How can a small helical protein grip a surface that is partly greasy and partly charged? This site on a RimJ/RimL family protein N-acetyltransferase from Paraliobacillus ryukyuensis sets a largely nonpolar helix beside strands that mix aromatic, acidic and basic side chains. The binder has 71 residues. Every structure and binding effect here comes from computation, not experiment.

Target: MKLTGDQLKVTQLTEKHVRLLLRHRLDFFREFNIPYEKSWPSNAISIALPLYYDQLLKKEQSNLFGPCMIQLLLTNQIIGEFNLKQIDHCIEIGYHIFPRHRNNGYATEALKLVCKYIDQIKEIDLIRAYCYKNNKISLHILKKIGFQIKIIEDVITLERGKEA

Starting binder, the first incumbent: MDEREIWREFVEELLEAMKKGPEKAKEVIEEFLSKYGDELSAIQRARLRRAKKRIDEPKAVVSEIISVLFI

A model of the two together, with the target as the first chain:
Amino acid sequence: MKLTGDQLKVTQLTEKHVRLLLRHRLDFFREFNIPYEKSWPSNAISIALPLYYDQLLKKEQSNLFGPCMIQLLLTNQIIGEFNLKQIDHCIEIGYHIFPRHRNNGYATEALKLVCKYIDQIKEIDLIRAYCYKNNKISLHILKKIGFQIKIIEDVITLERGKEA
Amino acid sequence: MDEREIWREFVEELLEAMKKGPEKAKEVIEEFLSKYGDELSAIQRARLRRAKKRIDEPKAVVSEIISVLFI
């Protein structure tokens, strides 16, 4: 999966991406001409990479949903991360923008781009997101994009139907 | 103990156990839930339980573990 918007691209990590990140992080930036980013990869991605890499090597499944990087088109700068997981007819999403890149509309653009892509997948009826209830900014953004709150606990469950 | 290190150890143990078979992998998940379950959110516990139910599907297990770390 590689999605291109007006200012951003969202790219699912490939075998080569993960191999370089596991071997030597600086080689990743050099090989792909990506500006150095101290925040990349986050703890969430870094810890999961060995498991994800093992699945990529099996080659039995070429269309595995998983972790993505969010980049500026103009500079290739990595500004955040996205994750997709399919459960039956639902895709669950997770995202974050690194603190220094927040408040530029990047989360909204990335979410719209990914949701538009998911809307085109015939077998998918639902997009689901989760957000800590104290994360008012993400909650606001998700609601603005058409997600509706379904469950309110310490982690809020939000759902969005397919665009007609 | 550092939360990051707890998760890293879990993932390392799970990866090794998955090479040995589904029963060993299931034990690793069960032990983690027993030891740390009260510190997890409801959705994190649900995702780990789903990984356990689908233990014979390595792709599904990995997908659940990635999502547990991504909220």
């Amino acid at each position: 999966m590689k999605l291109t918007g007006d200012q951003l691209k969202v790219t699912q990590l490939t075998e080569k991406h993960v191999r370089l990140l596991l071997r030597h992080r600086l080689d990743f930036f050099r090989e792909f001409n990506i500006p150095y980013e101290k925040s990349w990869p986050s703890n969430a991605i870094s810890i999961a990479l060995p498991l994800y890499y093992d699945q990529l090597l099996k080659k039995e499944q070429s269309n595995l949903f998983g972790p993505c990087m969010i980049q500026l088109l103009l500079t290739n700068q990595i500004i955040g991360e996205f994750n997709l997981k399919q459960i039956d007819h639902c895709i669950e999403i997770g995202y974050h923008i690194f603190p220094r890149h927040r408040n530029n509309g990047y989360a909204t653009e990335a979410l719209k781009l990914v949701c538009k892509y998911i809307d085109q997948i015939k077998e998918i009826d639902l997009i689901r997101a989760y957000c800590y209830k104290n994360n008012k900014i993400s909650l606001h953004i998700l609601k603005k994009i058409g997600f509706q709150i379904k469950i309110i606990e310490d982690v809020i469950t939000l759902e969005r139907g397919k665009e007609a | 103990m550092d939360e990051r290190e707890i998760w890293r150890e879990f993932v390392e143990e799970l990866l090794e156990a998955m090479k040995k078979g589904p029963e060993k992998a299931k034990e690793v998940i069960e032990e983690f839930l027993s030891k740390y379950g009260d510190e997890l959110s409801a959705i994190q516990r649900a995702r780990l339980r789903r990984a356990k139910k689908r233990i014979d599907e390595p792709k599904a297990v990995v997908s659940e573990i990635i999502s547990v770390l991504f909220i």

What happens when the binder takes W to M at position 7, S to Y at 63, S to E at 67 and I to V at 71?

Result: The mutant is a much poorer predicted binder, with no reliable placement. In the incumbent, W7 rests on target I47, I71 on target Y132 and V155, and both serines on target K85, which S67 hydrogen-bonds. No single substitution can be blamed.

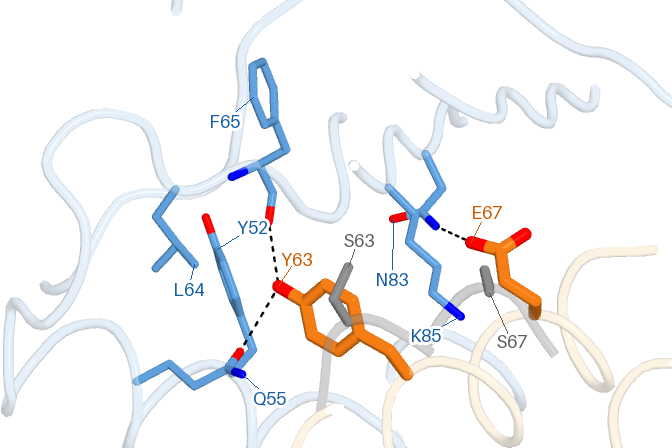
S to Y at 63 and S to E at 67 near target Y52, N83 and K85, with old side chains gray, new ones orange and target residues blue. Here and below, any dashes link polar atoms that lie close in one sampled model; only those that persist from model to model count as bonds in the text.

What about S to G at position 63 alone?

Result: This is expected to enhance affinity, and the mutant becomes the incumbent. The serine, in helix 4, packed against target K85; glycine only grazes K85 and F65. Contacts do not explain the gain, though a tight spot may favor having no side chain.

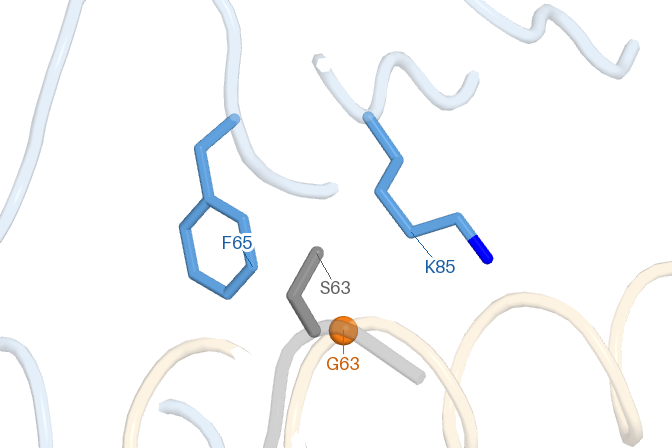
S to G at 63, with target F65 and K85.

How does K to N at position 59, also in helix 4, fare?

Result: Affinity is expected to fall. Asparagine keeps the backbone hydrogen bond to target Q55 and packs against Q55 and L64. It loses lysine's hydrogen bonds to target E60 and S62, perhaps for lack of reach.

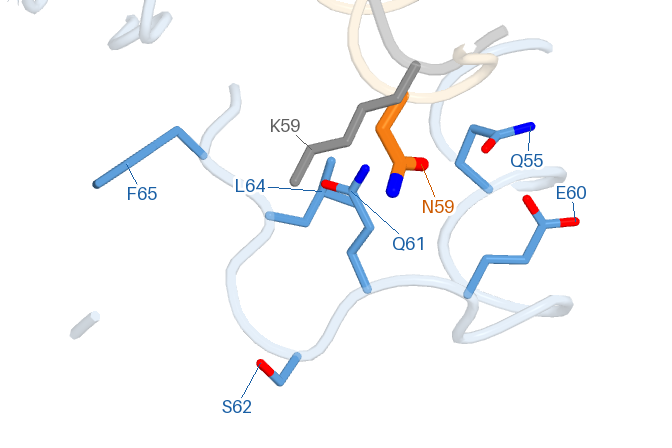
K to N at 59, with target Q55, E60, S62 and L64.

What follows from F to M at position 70?

Result: Predicted binding is essentially unchanged, and the incumbent stays. The ring, at the end of helix 4, touches target I45, E81, F82, N83, G94 and Y95. Methionine meets only A44, E81 and N83, though new packing by binder E64 and I66 may compensate.

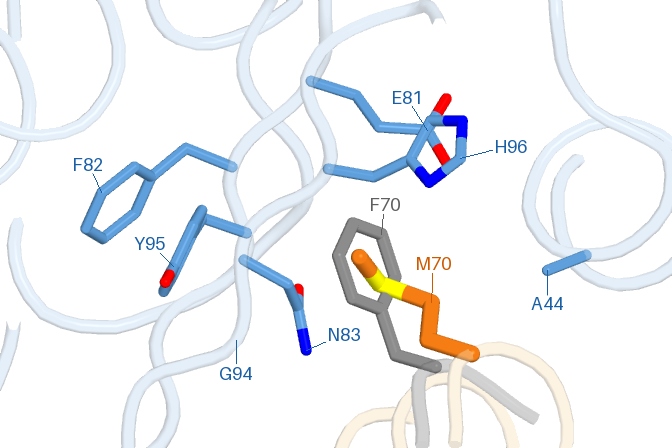
F to M at 70, with target A44, E81, N83 and Y95.

Suppose we combine R to T at position 4, E to Q at 64, I to V at 65 and I to Y at 66?

Result: The set is expected to reduce affinity sharply, and the binder docks differently. Gone are R4's hydrogen bond to target N43, E64's salt bridge to target K85, and the isoleucines' packing on target L51 and Y52. Binder positions 64 to 66 instead lie near target Y95, H96 and Y132.

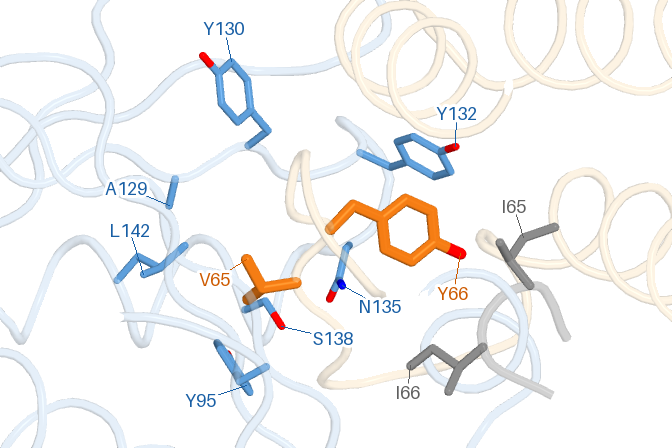
I to V at 65 and I to Y at 66, designs superimposed, with target Y95, Y130 and Y132.

What does V to L at position 62 do?

Result: It makes a far poorer predicted binder, without a dependable pose. The valine in helix 4 nestles against target L51, Q55 and F65, where one more carbon and different branching may not fit.

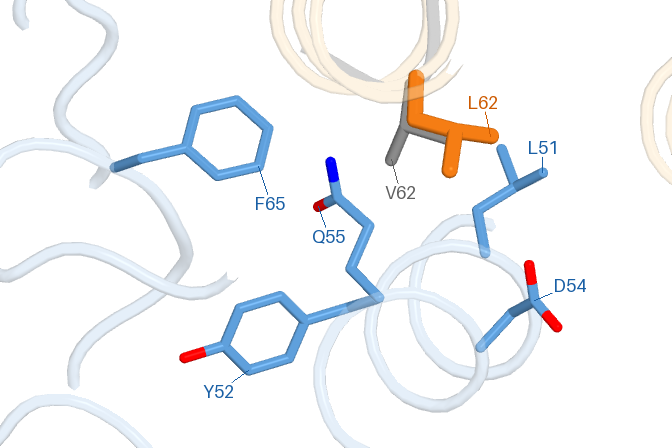
V to L at 62, with target L51, Q55 and F65.

And I to F at position 65?

Result: Expected affinity drops steeply. Isoleucine packs against target L51, whereas phenylalanine finds no stable partner and the binder shifts. The rigid ring plausibly disrupts the meeting of the two helices.

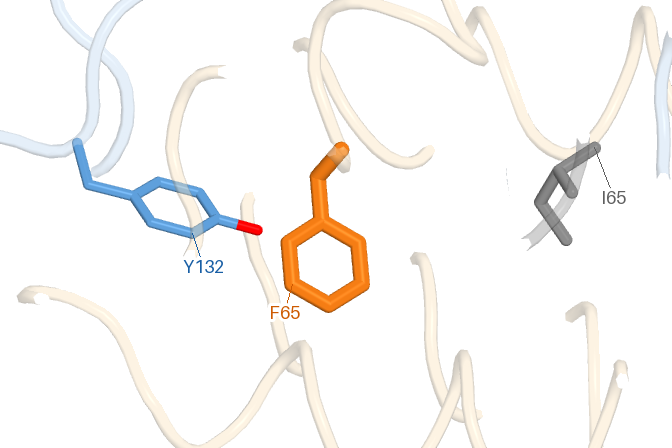
I to F at 65, designs superimposed, with target Y132.

How about P to F at position 58?

Result: This mutant is a much poorer predicted binder and has no trustworthy pose. Proline only brushes target Q55, so lost contact explains little. It may shape helix 4, or the new ring may lack room.

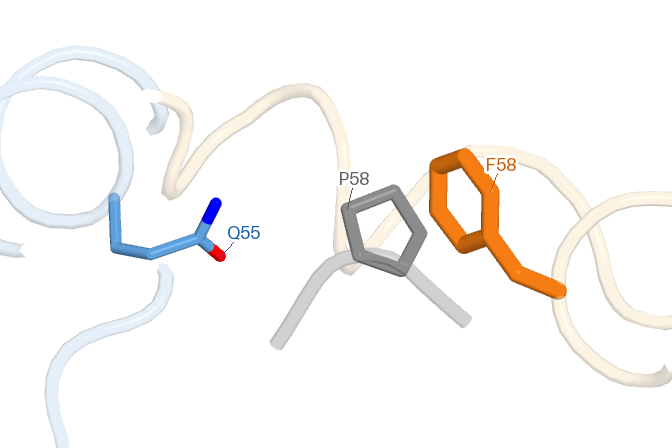
P to F at 58, designs superimposed, with target Q55.

What comes of I to L at position 43, in helix 3?

Result: The mutant is a better predicted binder and takes over as incumbent. Both isomers pack against target Y130 and V155, and binder E64 regains packing on target K85. Leucine may fit more comfortably, and it generally suits helices better.

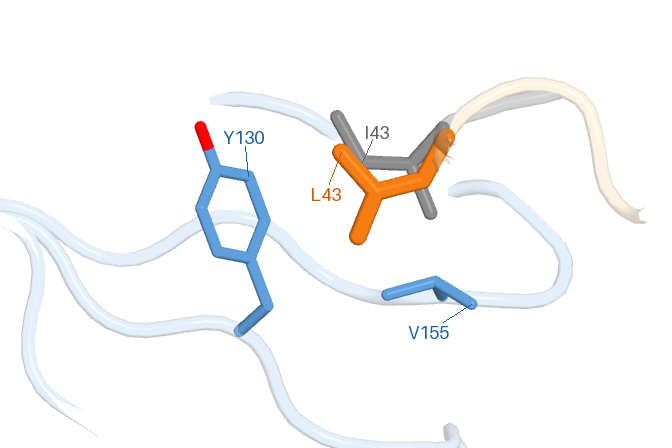
I to L at 43, with target Y130 and V155.

What if we make R to H at position 47, R to L at 50, P to E at 58 and E to F at 64?

Result: A large reduction in affinity is expected, and no pose is convincing. The substitutions remove both arginines' salt bridges to target E92 and E64's to target K85. Lost charge pairing is a plausible cause, but the proline changes too.

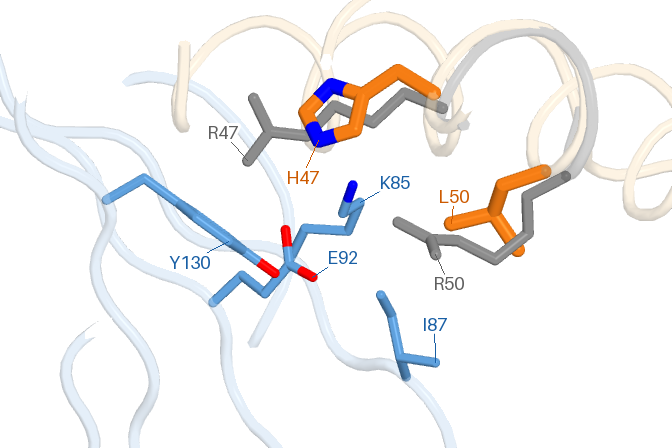
R to H at 47 and R to L at 50, designs superimposed, with target K85, E92 and Y130.

Where do V to Y at position 11, K to L at 59, L to Y at 69 and F to Q at 70 lead?

Result: They give a far poorer predicted binder with no settled placement. Binder V11 and L69 both packed on target I47, where tyrosines may be too bulky. Glutamine also replaces F70's broad nonpolar face, and the individual effects cannot be separated.

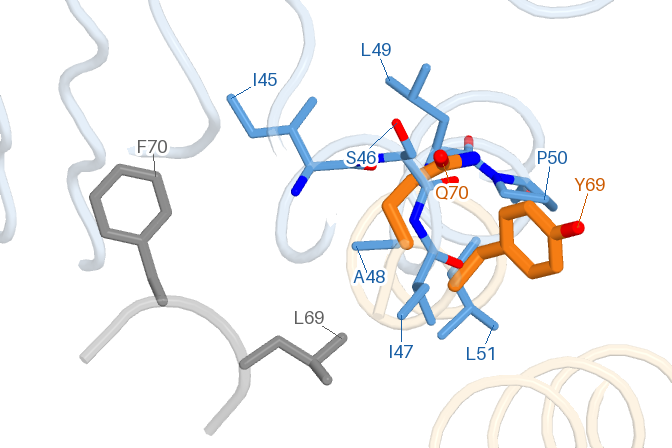
L to Y at 69 and F to Q at 70, designs superimposed, with target I45, I47 and A48.

What is the effect of I to F at position 66?

Result: It is expected to reduce affinity greatly. Phenylalanine keeps isoleucine's contacts with target A48 and Y52 and adds P67, so the contacts do not account for the loss. Crowding is one possibility.

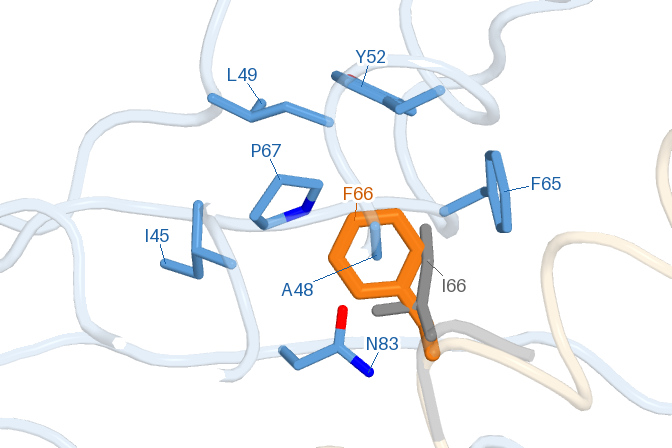
I to F at 66, with target A48, Y52 and P67.

How does F to M at position 70 behave now that the binder carries L43?

Result: Here the mutant is a poorer predicted binder. Methionine reaches only target A44 and N83, and binder K59 loses its hydrogen bond to target Q55. Since this substitution was neutral before, its cost seems to depend on context.

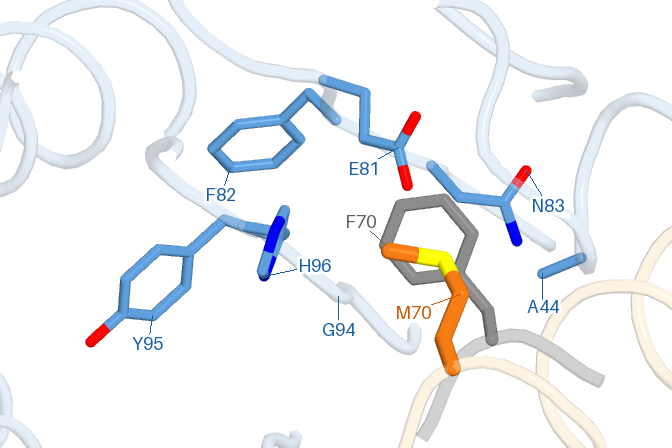
F to M at 70, with target A44, E81, N83 and Y95.

What about M to R at position 18, E to D at 31, L to Y at 43 and E to F at 64?

Result: Predicted affinity falls a long way, and no credible pose emerges. Binder M18 and E31 had little or no target contact. Disturbing L43's packing on target Y130 and V155, or E64's salt bridge to target K85, could be responsible, though neither is isolated.

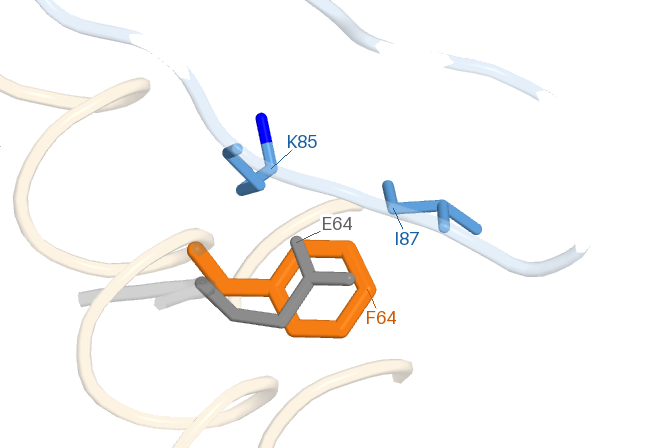
E to F at 64, with target K85 and I87.

What happens with W to F at position 7, L to R at 15, A to F at 46 and K to N at 59?

Result: Together they are expected to enhance affinity, and all four enter the incumbent. In helix 1, F7 still rests on target I47, while R15 keeps leucine's packing on target P50, L51 and D54 and adds a salt bridge to D54. Binder F46 merely skims target Y130, N59 trades target Q55 and F65 for Q61 and L64, and binder R54 gains a salt bridge to target D88. The charge pairs may help, but no substitution earns sole credit, and N59 alone was unfavorable earlier.

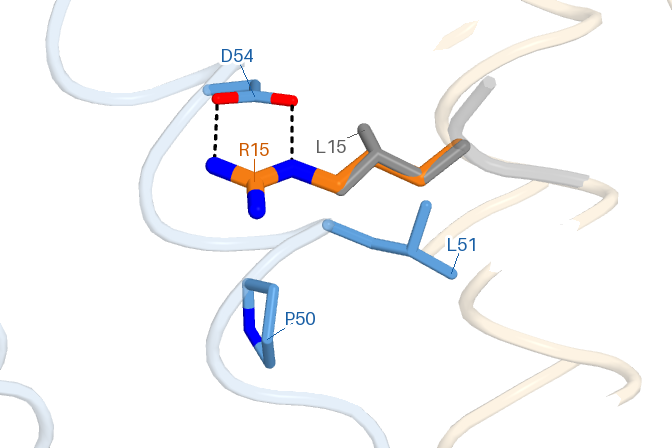
L to R at 15, with target P50, L51 and D54.

How does V to I at position 11 compare?

Result: The mutant is a poorer predicted binder. Both side chains pack against target I47 and L51, so the extra carbon finds no new partner and may crowd the fit.

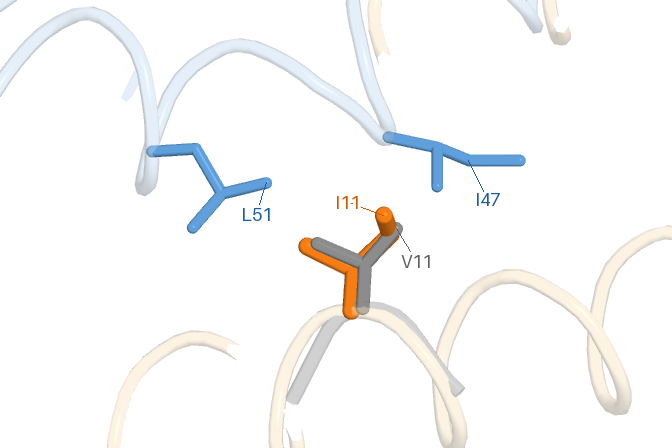
V to I at 11, with target I47 and L51.

And R to E at position 4?

Result: Expected affinity stays about level, and the incumbent remains. Glutamate packs against target N43, as arginine does, and adds a hydrogen bond. With this uncharged partner, the sign of the charge seems to matter little.

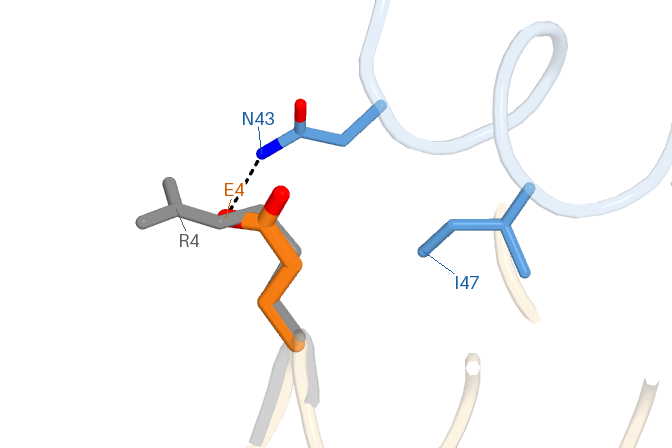
R to E at 4, with target N43 and I47.

The best design, a far better predicted binder than the start, carries F7, R15, L43, F46, N59 and G63: MDEREIFREFVEELREAMKKGPEKAKEVIEEFLSKYGDELSALQRFRLRRAKKRIDEPNAVVGEIISVLFI

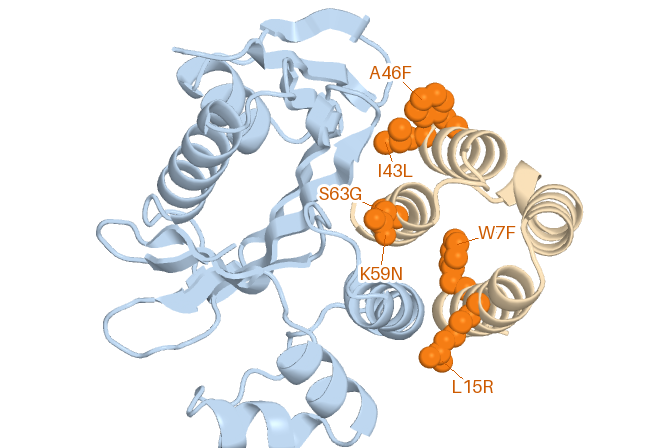
The final complex, target pale blue and binder pale orange, with side chains that differ from the start as orange spheres.

What does this target want? Against its helix, from A44 to Q55, the predictions favor modest aliphatic side chains: binder V11, V62, I65 and I66, accompanied by L69. On the strand side they favor leucine at binder position 43 against target Y130 and V155, and phenylalanine at 70, where methionine is at best neutral. Glycine is preferred to serine at 63.

The favored design also pairs binder R15, R50, R54 and E64 with target D54, E92, D88 and K85, respectively, although none of these pairs is tested alone. The predictions argue against enlarging binder positions 11, 62, 65 and 66 or replacing P58 with phenylalanine, even when a larger side chain touches more of the target.